Minibinder variants against methylated-DNA--[protein]-cysteine S-methyltransferase

The target was methylated-DNA--[protein]-cysteine S-methyltransferase from Omnitrophica bacterium.

Target sequence: MKKGIKSKISRGKVIKQRKISLNIDKNIDIIMQKLNKLTLFEKKVLLAACKIKPGRLRTYKWIAQRIGHPRAQRAAGQALKKNPLPLLIPCHRVVASRGKTGGFSLGVDLKKKLICLEKDFFRDSK

Starting binder sequence: MERKELKSVLTEKLEELNSFIQKISETAGEEFAEKLDEHVERVDKKQDLAPLGLMRLYMYEYYRKEKEKKKKKKQ

The two are predicted to dock like this:
Amino acid sequence: MKKGIKSKISRGKVIKQRKISLNIDKNIDIIMQKLNKLTLFEKKVLLAACKIKPGRLRTYKWIAQRIGHPRAQRAAGQALKKNPLPLLIPCHRVVASRGKTGGFSLGVDLKKKLICLEKDFFRDSK
Amino acid sequence: MERKELKSVLTEKLEELNSFIQKISETAGEEFAEKLDEHVERVDKKQDLAPLGLMRLYMYEYYRKEKEKKKKKKQ
């Protein structure tokens, strides 16, 4: 159902009153249903990615090491490709070594933009 | 165990997203608020999780455009 609100203004255009919010309880249930289809390893990978703060980057190797599978960087990359919640689960913060971006389900150009944008936003708030 | 921890982290991220949505809708004006409303409807009504990331992208793009406007206003 749309959460649009009727607006009032006298200049021939109505300004909408806004009550914009997500139904968190409903959406977390849906999210957890999607995540149930993943293996334990894949969940660990996504959880590790969630721990990367905005403005920071980590490598696939770092993810693999953090979850106790230090030689599984390729498998970690495959698990990140199964991320059902890009941007919310921040797989865009996981990159290849030596400054290489790596893949992204929404496109490498967008991944690069997100990385730059987060560095700008969170550099000053540290 | 991982399930419980993921649920907690993702709930926090959704709460943060709601806070961003409220802040942006109060400051961004009608056009941006309508776009946010469309994304919220897709998530809540159609069980389509893709807009959750798109709304965060929208917020980043909004801030980037505001930053560019401030640079162009300098003479």
């Amino acid at each position: 159902m749309k959460k649009g609100i009727k607006s009032k203004i006298s200049r021939g255009k109505v300004i909408k009153q806004r009550k914009i919010s997500l139904n968190i309880d409903k959406n977390i249930d849906i999210i957890m249903q999607k995540l149930n289809k993943l293996t334990l390893f894949e969940k660990k990978v996504l959880l590790a990615a969630c721990k990367i703060k905005p403005g920071r980057l980590r490598t696939y190797k770092w993810i693999a090491q953090r979850i106790g599978h230090p030689r599984a960087q390729r498998a970690a990359g495959q698990a990140l490709k199964k991320n059902p919640l890009p941007l919310l689960i921040p797989c865009h913060r996981v990159v290849a070594s030596r400054g290489k971006t790596g893949g992204f389900s929404l496109g490498v150009d967008l991944k690069k933009k997100l990385i730059c944008l987060e560095k700008d936003f969170f550099r000053d708030s540290k | 165990m991982e399930r419980k921890e993921l649920k907690s982290v993702l709930t926090e991220k959704l709460e943060e997203l709601n806070s961003f949505i409220q802040k942006i809708s109060e400051t961004a004006g009608e056009e941006f608020a309508e776009k946010l409303d469309e994304h919220v409807e897709r998530v809540d009504k159609k069980q389509d999780l893709a807009p959750l990331g798109l709304m965060r992208l929208y917020m980043y793009e909004y801030y980037r455009k505001e930053k560019e406007k401030k640079k162009k206003k300098k003479q």

All structures described here, and every gain, loss or tie in binding, were computational estimates rather than measurements.

1. Of the starting design, which served as the first reference, and the V43L/L49V/L52I variant, the better predicted binder was the reference. In binder helix 3, L49 had lain against target I30, I31, K34 and L85, whereas V49 met only target L22, and I52 lost target L88. L43 in helix 2 moved to target I20. The whole binder shifted, suggesting that the original side chains had helped seat it.

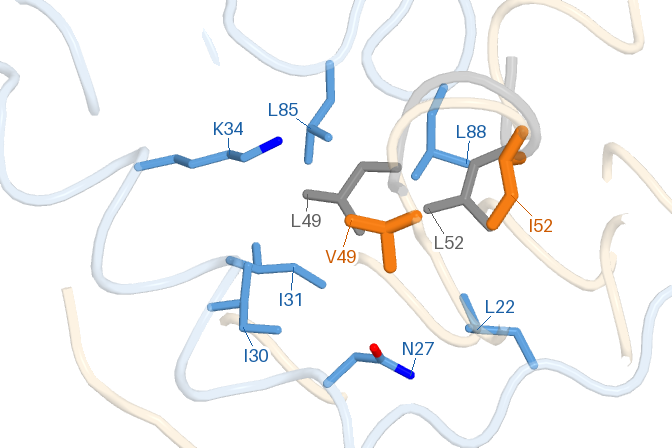
L49V and L52I, with old side chains in gray, new ones in orange, and target residues including L22, I31, L85 and L88 in blue. Dashes in these pictures mark polar contacts in a single prediction; a bond that most other predictions lack is treated as absent in the text.

2. In the predictions, E5Q/E30Q/E34V/Y63F seemed largely inconsequential for binding, and the reference stayed. Q5 in binder helix 1 lost a salt bridge to target K51, and Q30 in helix 2 left target I15. Position 34 made no stable contact either way. F63 in helix 3 traded target F121 for K113 and L117, and the binder docked differently.

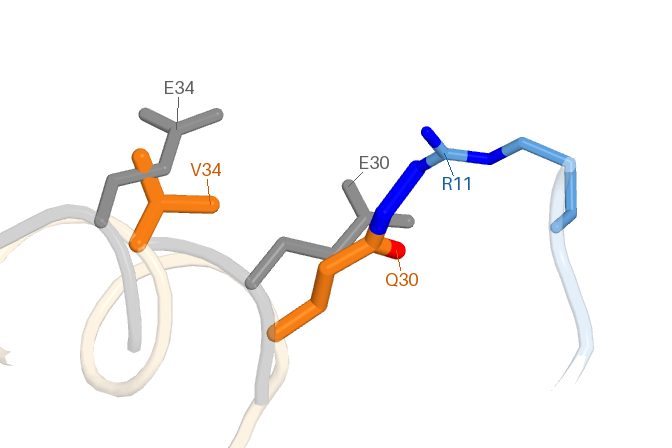
E30Q and E34V with target R11, the old binder superimposed on the new pose.

3. With R3S/N18F/K45D on the binder, predicted affinity decreased relative to the reference. In helix 1, N18 had hydrogen-bonded to the backbone of target L22, which a phenylalanine side chain cannot do. S3 exchanged target M32 and N36 for a hydrogen bond to K43, while D45 only grazed target I30. The lost backbone bond may have contributed.

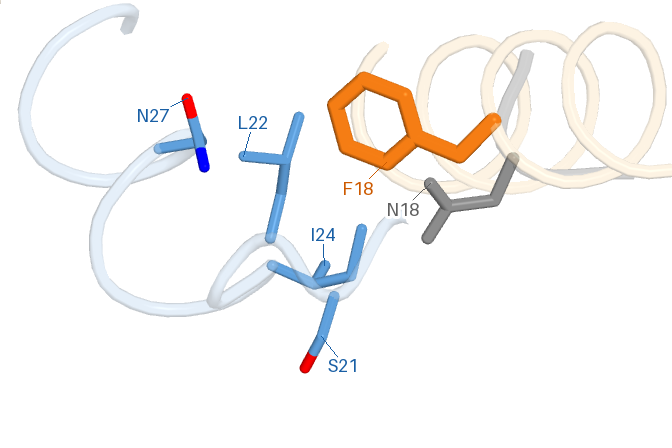
N18F with target S21, L22, I24 and N27.

4. In the modelled complex, the L10K/Y60K variant bound far less favorably than the reference. Binder L10 had rested on target I89, and Y60 in helix 3 on target L114, L117, E118 and F121. The variant could not be placed reliably, plausibly because it brought charges to largely nonpolar surfaces.

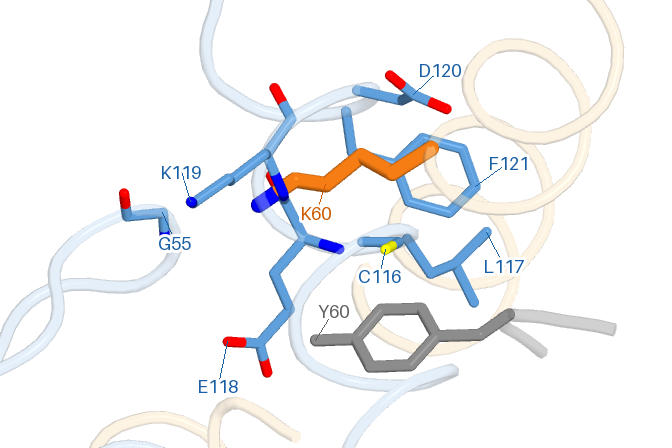
Y60K overlaid on the reference pose, with target residues including L117, E118 and F121.

5. With L14N/I21V/A33G included, the binder was expected to underperform the reference. In helix 1, N14 gained a hydrogen bond to the backbone of target L22 but gave up target N27, I28 and I31. V21 lost target L22, G33 in helix 2 hardly reached target R18, and the binder shifted. Reduced nonpolar packing was a likely cause.

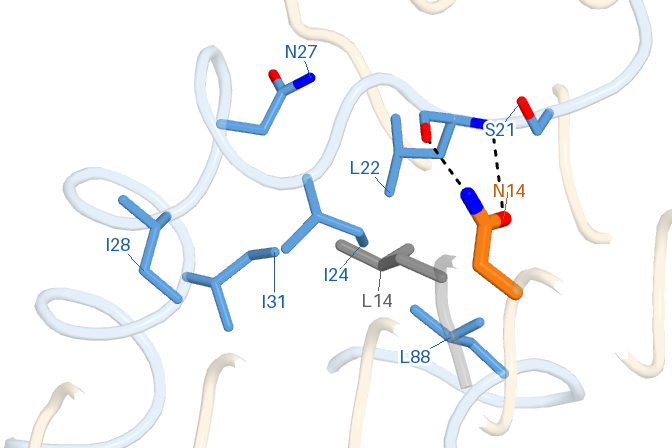
L14N with target residues including L22, I24, I28 and I31.

6. E2R/E5A/D44K was computed to be a probable impairment. At the start of binder helix 1, R2 lost target L40 and K44, and A5 lost the salt bridge to target K51. In helix 2, D44 had hydrogen-bonded with target N23, K26 and N27, whereas the lysine merely brushed target S21 and K26. Any of these losses could have mattered.

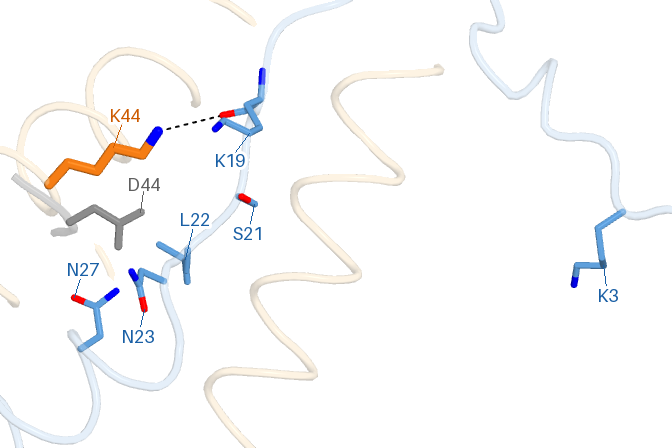
D44K with target residues including S21, N23 and N27.

7. Between the reference and the A33L/D44N variant, the better predicted binder was the variant, which became the reference. N44 kept the aspartate's hydrogen bonds, added one to the backbone of target S21, and touched target L22. An amide can donate as well as accept hydrogen bonds, which may have suited this loop. However, L33 also moved from target R18 to the nonpolar I20, so neither substitution could be credited alone.

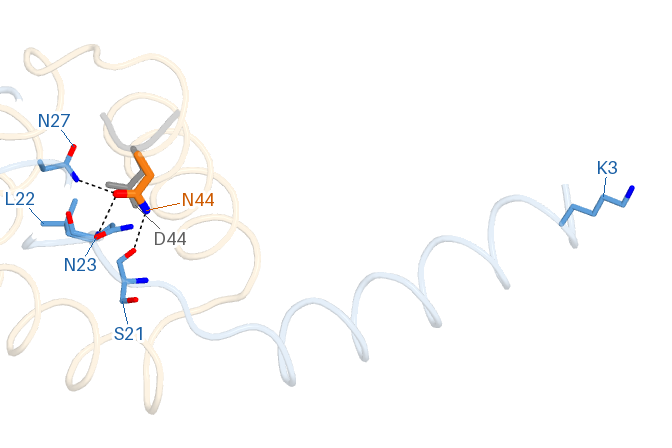
D44N with target residues including S21, L22, N23 and N27.

8. Placed in the reference, E2Y/L6M/K7M/T11I appeared to make little difference to predicted binding and was not kept. Along binder helix 1, Y2 met target K43 and L47, and M6 spread across target M32, L35, L46, L47 and C50. M7 kept the same partners, and I11 settled against target I24 and I28. Binder L14 lost target I28 and I31, perhaps offsetting the added packing.

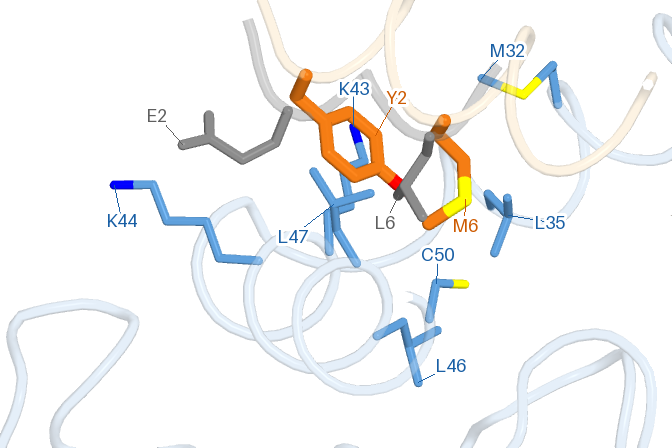
L6M and E2Y with target residues including M32, L35, K43 and L47.

9. For variant Q22F/E41P, computed affinity fell far below that of the reference, and no dependable pose emerged. Q22 in binder helix 1 had hydrogen-bonded to the backbone of target I20, while E41 had only skimmed target R18. Phenylalanine lacks the polar group for such a bond, and proline may have disrupted helix 2.

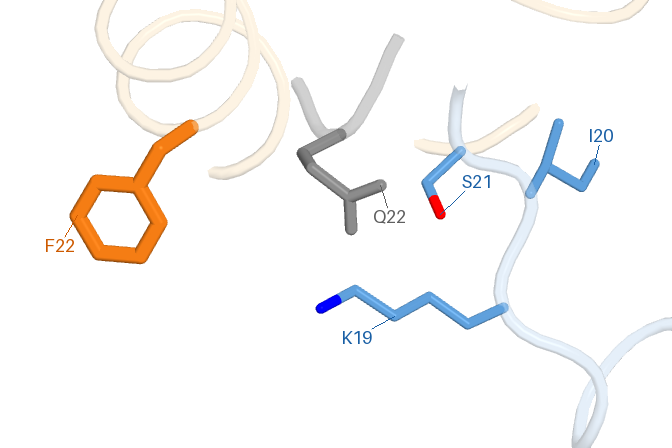
Q22F overlaid on the reference pose, with target K19, I20 and S21.

10. In the modelled complex, K7E/T11R/L17I/R64Y bound more favorably than the reference and replaced it. Binder T11 had scarcely reached target I24 and I28, but the longer arginine lay against both and formed a salt bridge with target D25. Y64 in helix 3 kept target L117 and added D120 and F121. E7 and I17 retained their predecessors' partners.

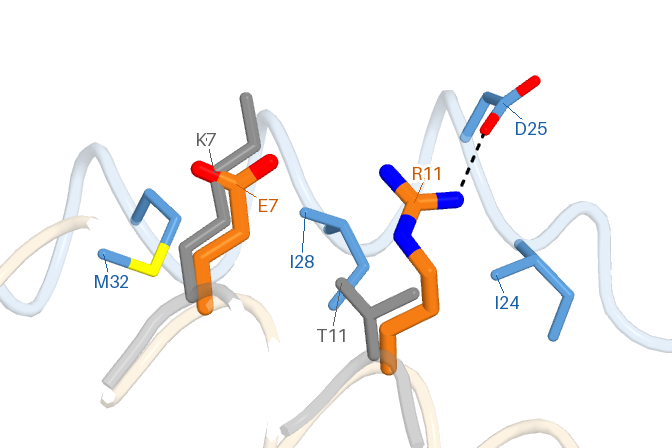
K7E and T11R with target I24, D25, I28 and M32.

11. With the reversions R11T/I17L included, the binder was predicted to fall short of the reference. T11 lost the salt bridge to target D25 and most contact with I24 and I28, while either residue at binder position 17 met target L22. The R11/I17 pair therefore appeared useful, with the contacts pointing toward the arginine.

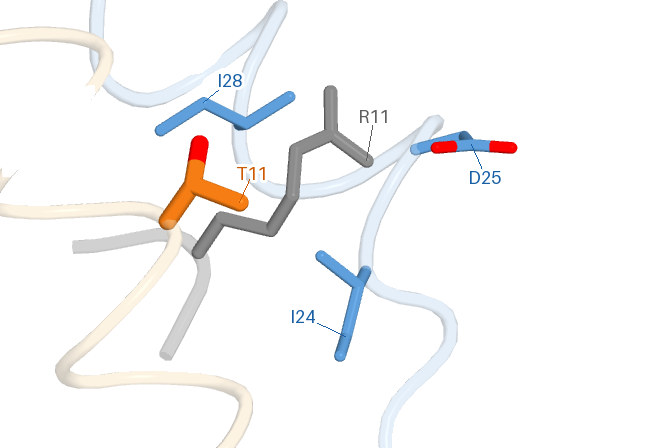
R11T with target I24, D25 and I28.

12. K4E/E15R/L49V was a probable setback for predicted binding. In binder helix 1, position 4 stayed off the interface and position 15 stayed on target I24. V49 kept the leucine's partners and added target N27, so the substituted residues' contacts did not explain the decline. Elsewhere, binder L10, V43 and L52 lost target L85, N27 and L88, respectively.

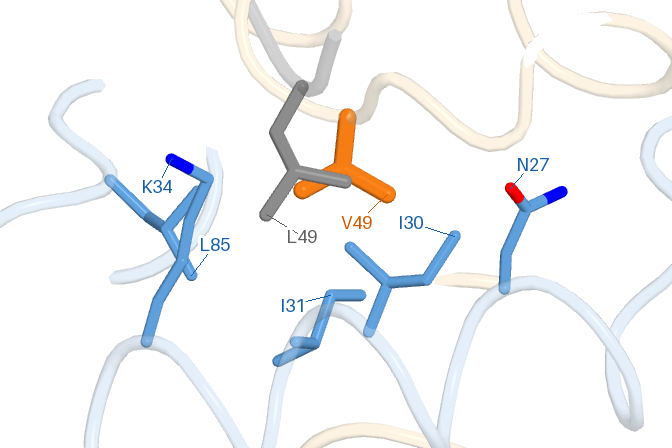
L49V with target N27, I30, I31, K34 and L85.

13. Of the reference and the E34D/D37E/Y60W variant, the stronger modelled binder was the reference. D34 and E37 in helix 2 both gained salt bridges to target R18. W60 reached target F121 but gave up target E118 and a hydrogen bond to R93. Packing against target L85 and L88 also diminished, and these losses may have outweighed the new charge pairs.

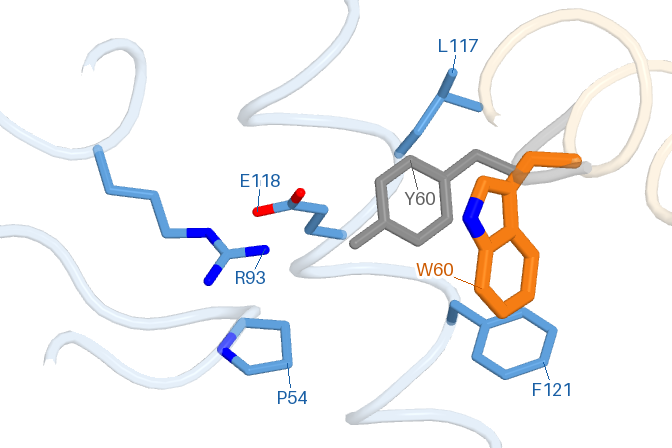
Y60W with target residues including R93, E118 and F121.

14. N44E/L49I/R56Q seemed strongly unfavorable to predicted binding. The longer, charged E44 lost the hydrogen bonds to target S21 and N27 and the contact with L22. I49 kept the leucine's partners, and Q56 in helix 3 touched target L87 and bonded to the backbone of L88. A poorer fit at binder position 44 was a plausible cause, though not an isolated one.

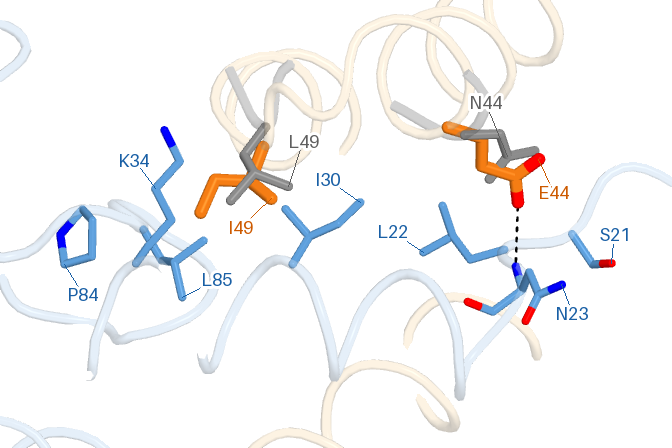
N44E and L49I with target residues including S21, N23, I30 and L85.

15. With L10V/E26D/L49I on the binder, expected affinity dropped relative to the reference. V10 lost target I89 while gaining I28 and I31, and I49 lost target I30 and L85. Binder position 26 remained peripheral. Side chains branched close to the backbone may have fitted this nonpolar surface less well than leucine.

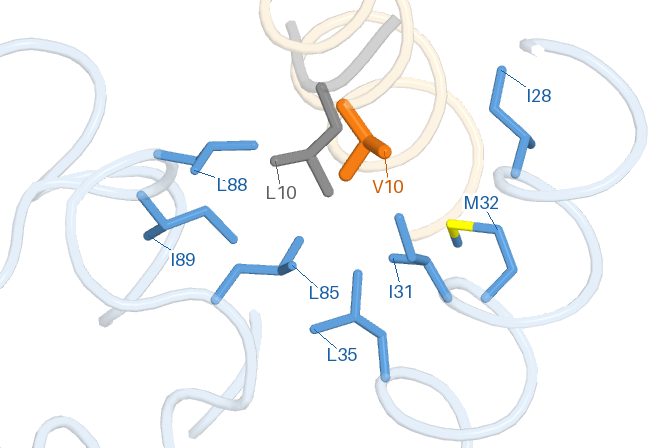
L10V with target residues including I28, I31, L85 and I89.

16. In the computed complex, E2H/K45E/Y60D bound more favorably than the reference and was carried forward. H2 kept target K44 but lost L47. E45 in helix 2 still barely reached target K26, though the charge reversal may have eased repulsion. D60 met target F121 and F122, but lost the bond to target R93 and sat near the like-charged E118. The contacts did not readily explain the gain.

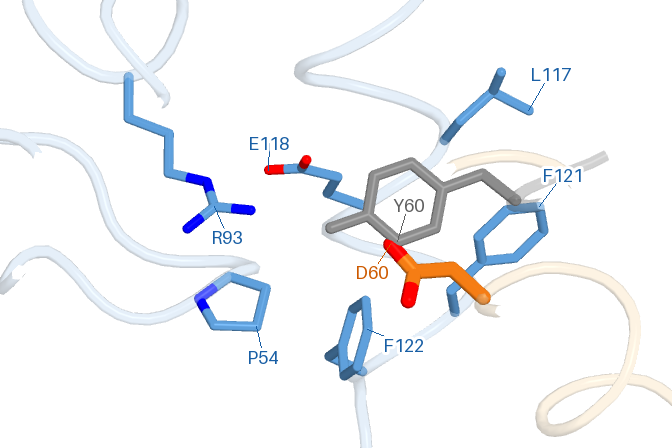
Y60D with target residues including R93, E118, F121 and F122.

17. With D37E/L49V/D60W/E61M included, the binder was predicted to trail the reference by a wide margin. E37 kept the salt bridge to target R18 but lost the one to target R11. In helix 3, V49 added target I30, W60 stayed on target F121 and F122, and M61 added target L117. Binder L10 lost target L85, and Y64 lost target D120. These mixed changes left the size of the drop unexplained.

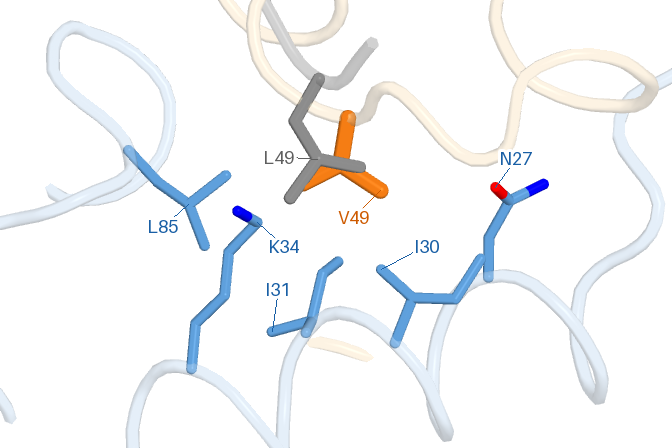
L49V with target N27, I30, I31, K34 and L85.

The best design overall was variant 16, predicted to bind far better than the start. It carried E2H, K7E, T11R, L17I, A33L, D44N, K45E, Y60D and R64Y.

Final binder sequence: MHRKELESVLREKLEEINSFIQKISETAGEEFLEKLDEHVERVNEKQDLAPLGLMRLYMDEYYYKEKEKKKKKKQ

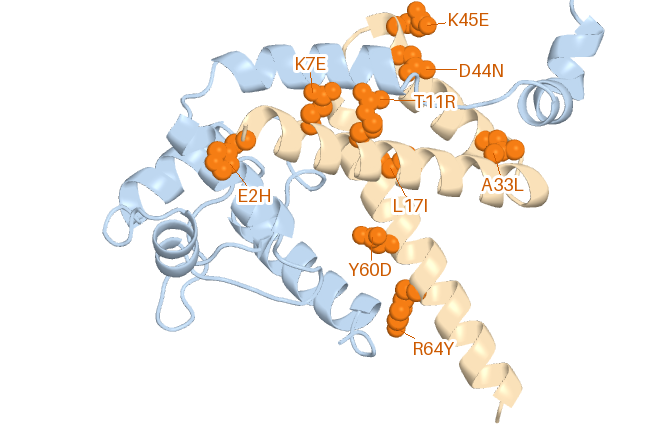
The final complex, with the target in pale blue, the binder in pale orange and side chains that differ from the start as orange spheres.

Because substitutions always came in groups, preferences at single positions remained inferences. Along the target's I20–N23 loop, the predictions favored amides that bonded to the backbone, at binder N18, Q22 and N44, surrounded by nonpolar I17, I21, V40 and V43. They favored leucines at binder positions 10, 14, 49 and 52, covering target I24, I28, I31, L85, L88 and I89.

Around that core, the favored design paired binder R11 with target D25, and binder D37 with target R11 and R18. It also placed an aromatic Y64 and a small, acidic D60 against target F121.

The predictions disfavored variants with valine or isoleucine at binder position 49, lysine or glutamate at 44, and tryptophan or lysine at 60. The same held for phenylalanine at 18 or 22, polar residues at 10 or 14, and proline within helix 2. Extra nonpolar contact alone did not reliably improve predicted binding.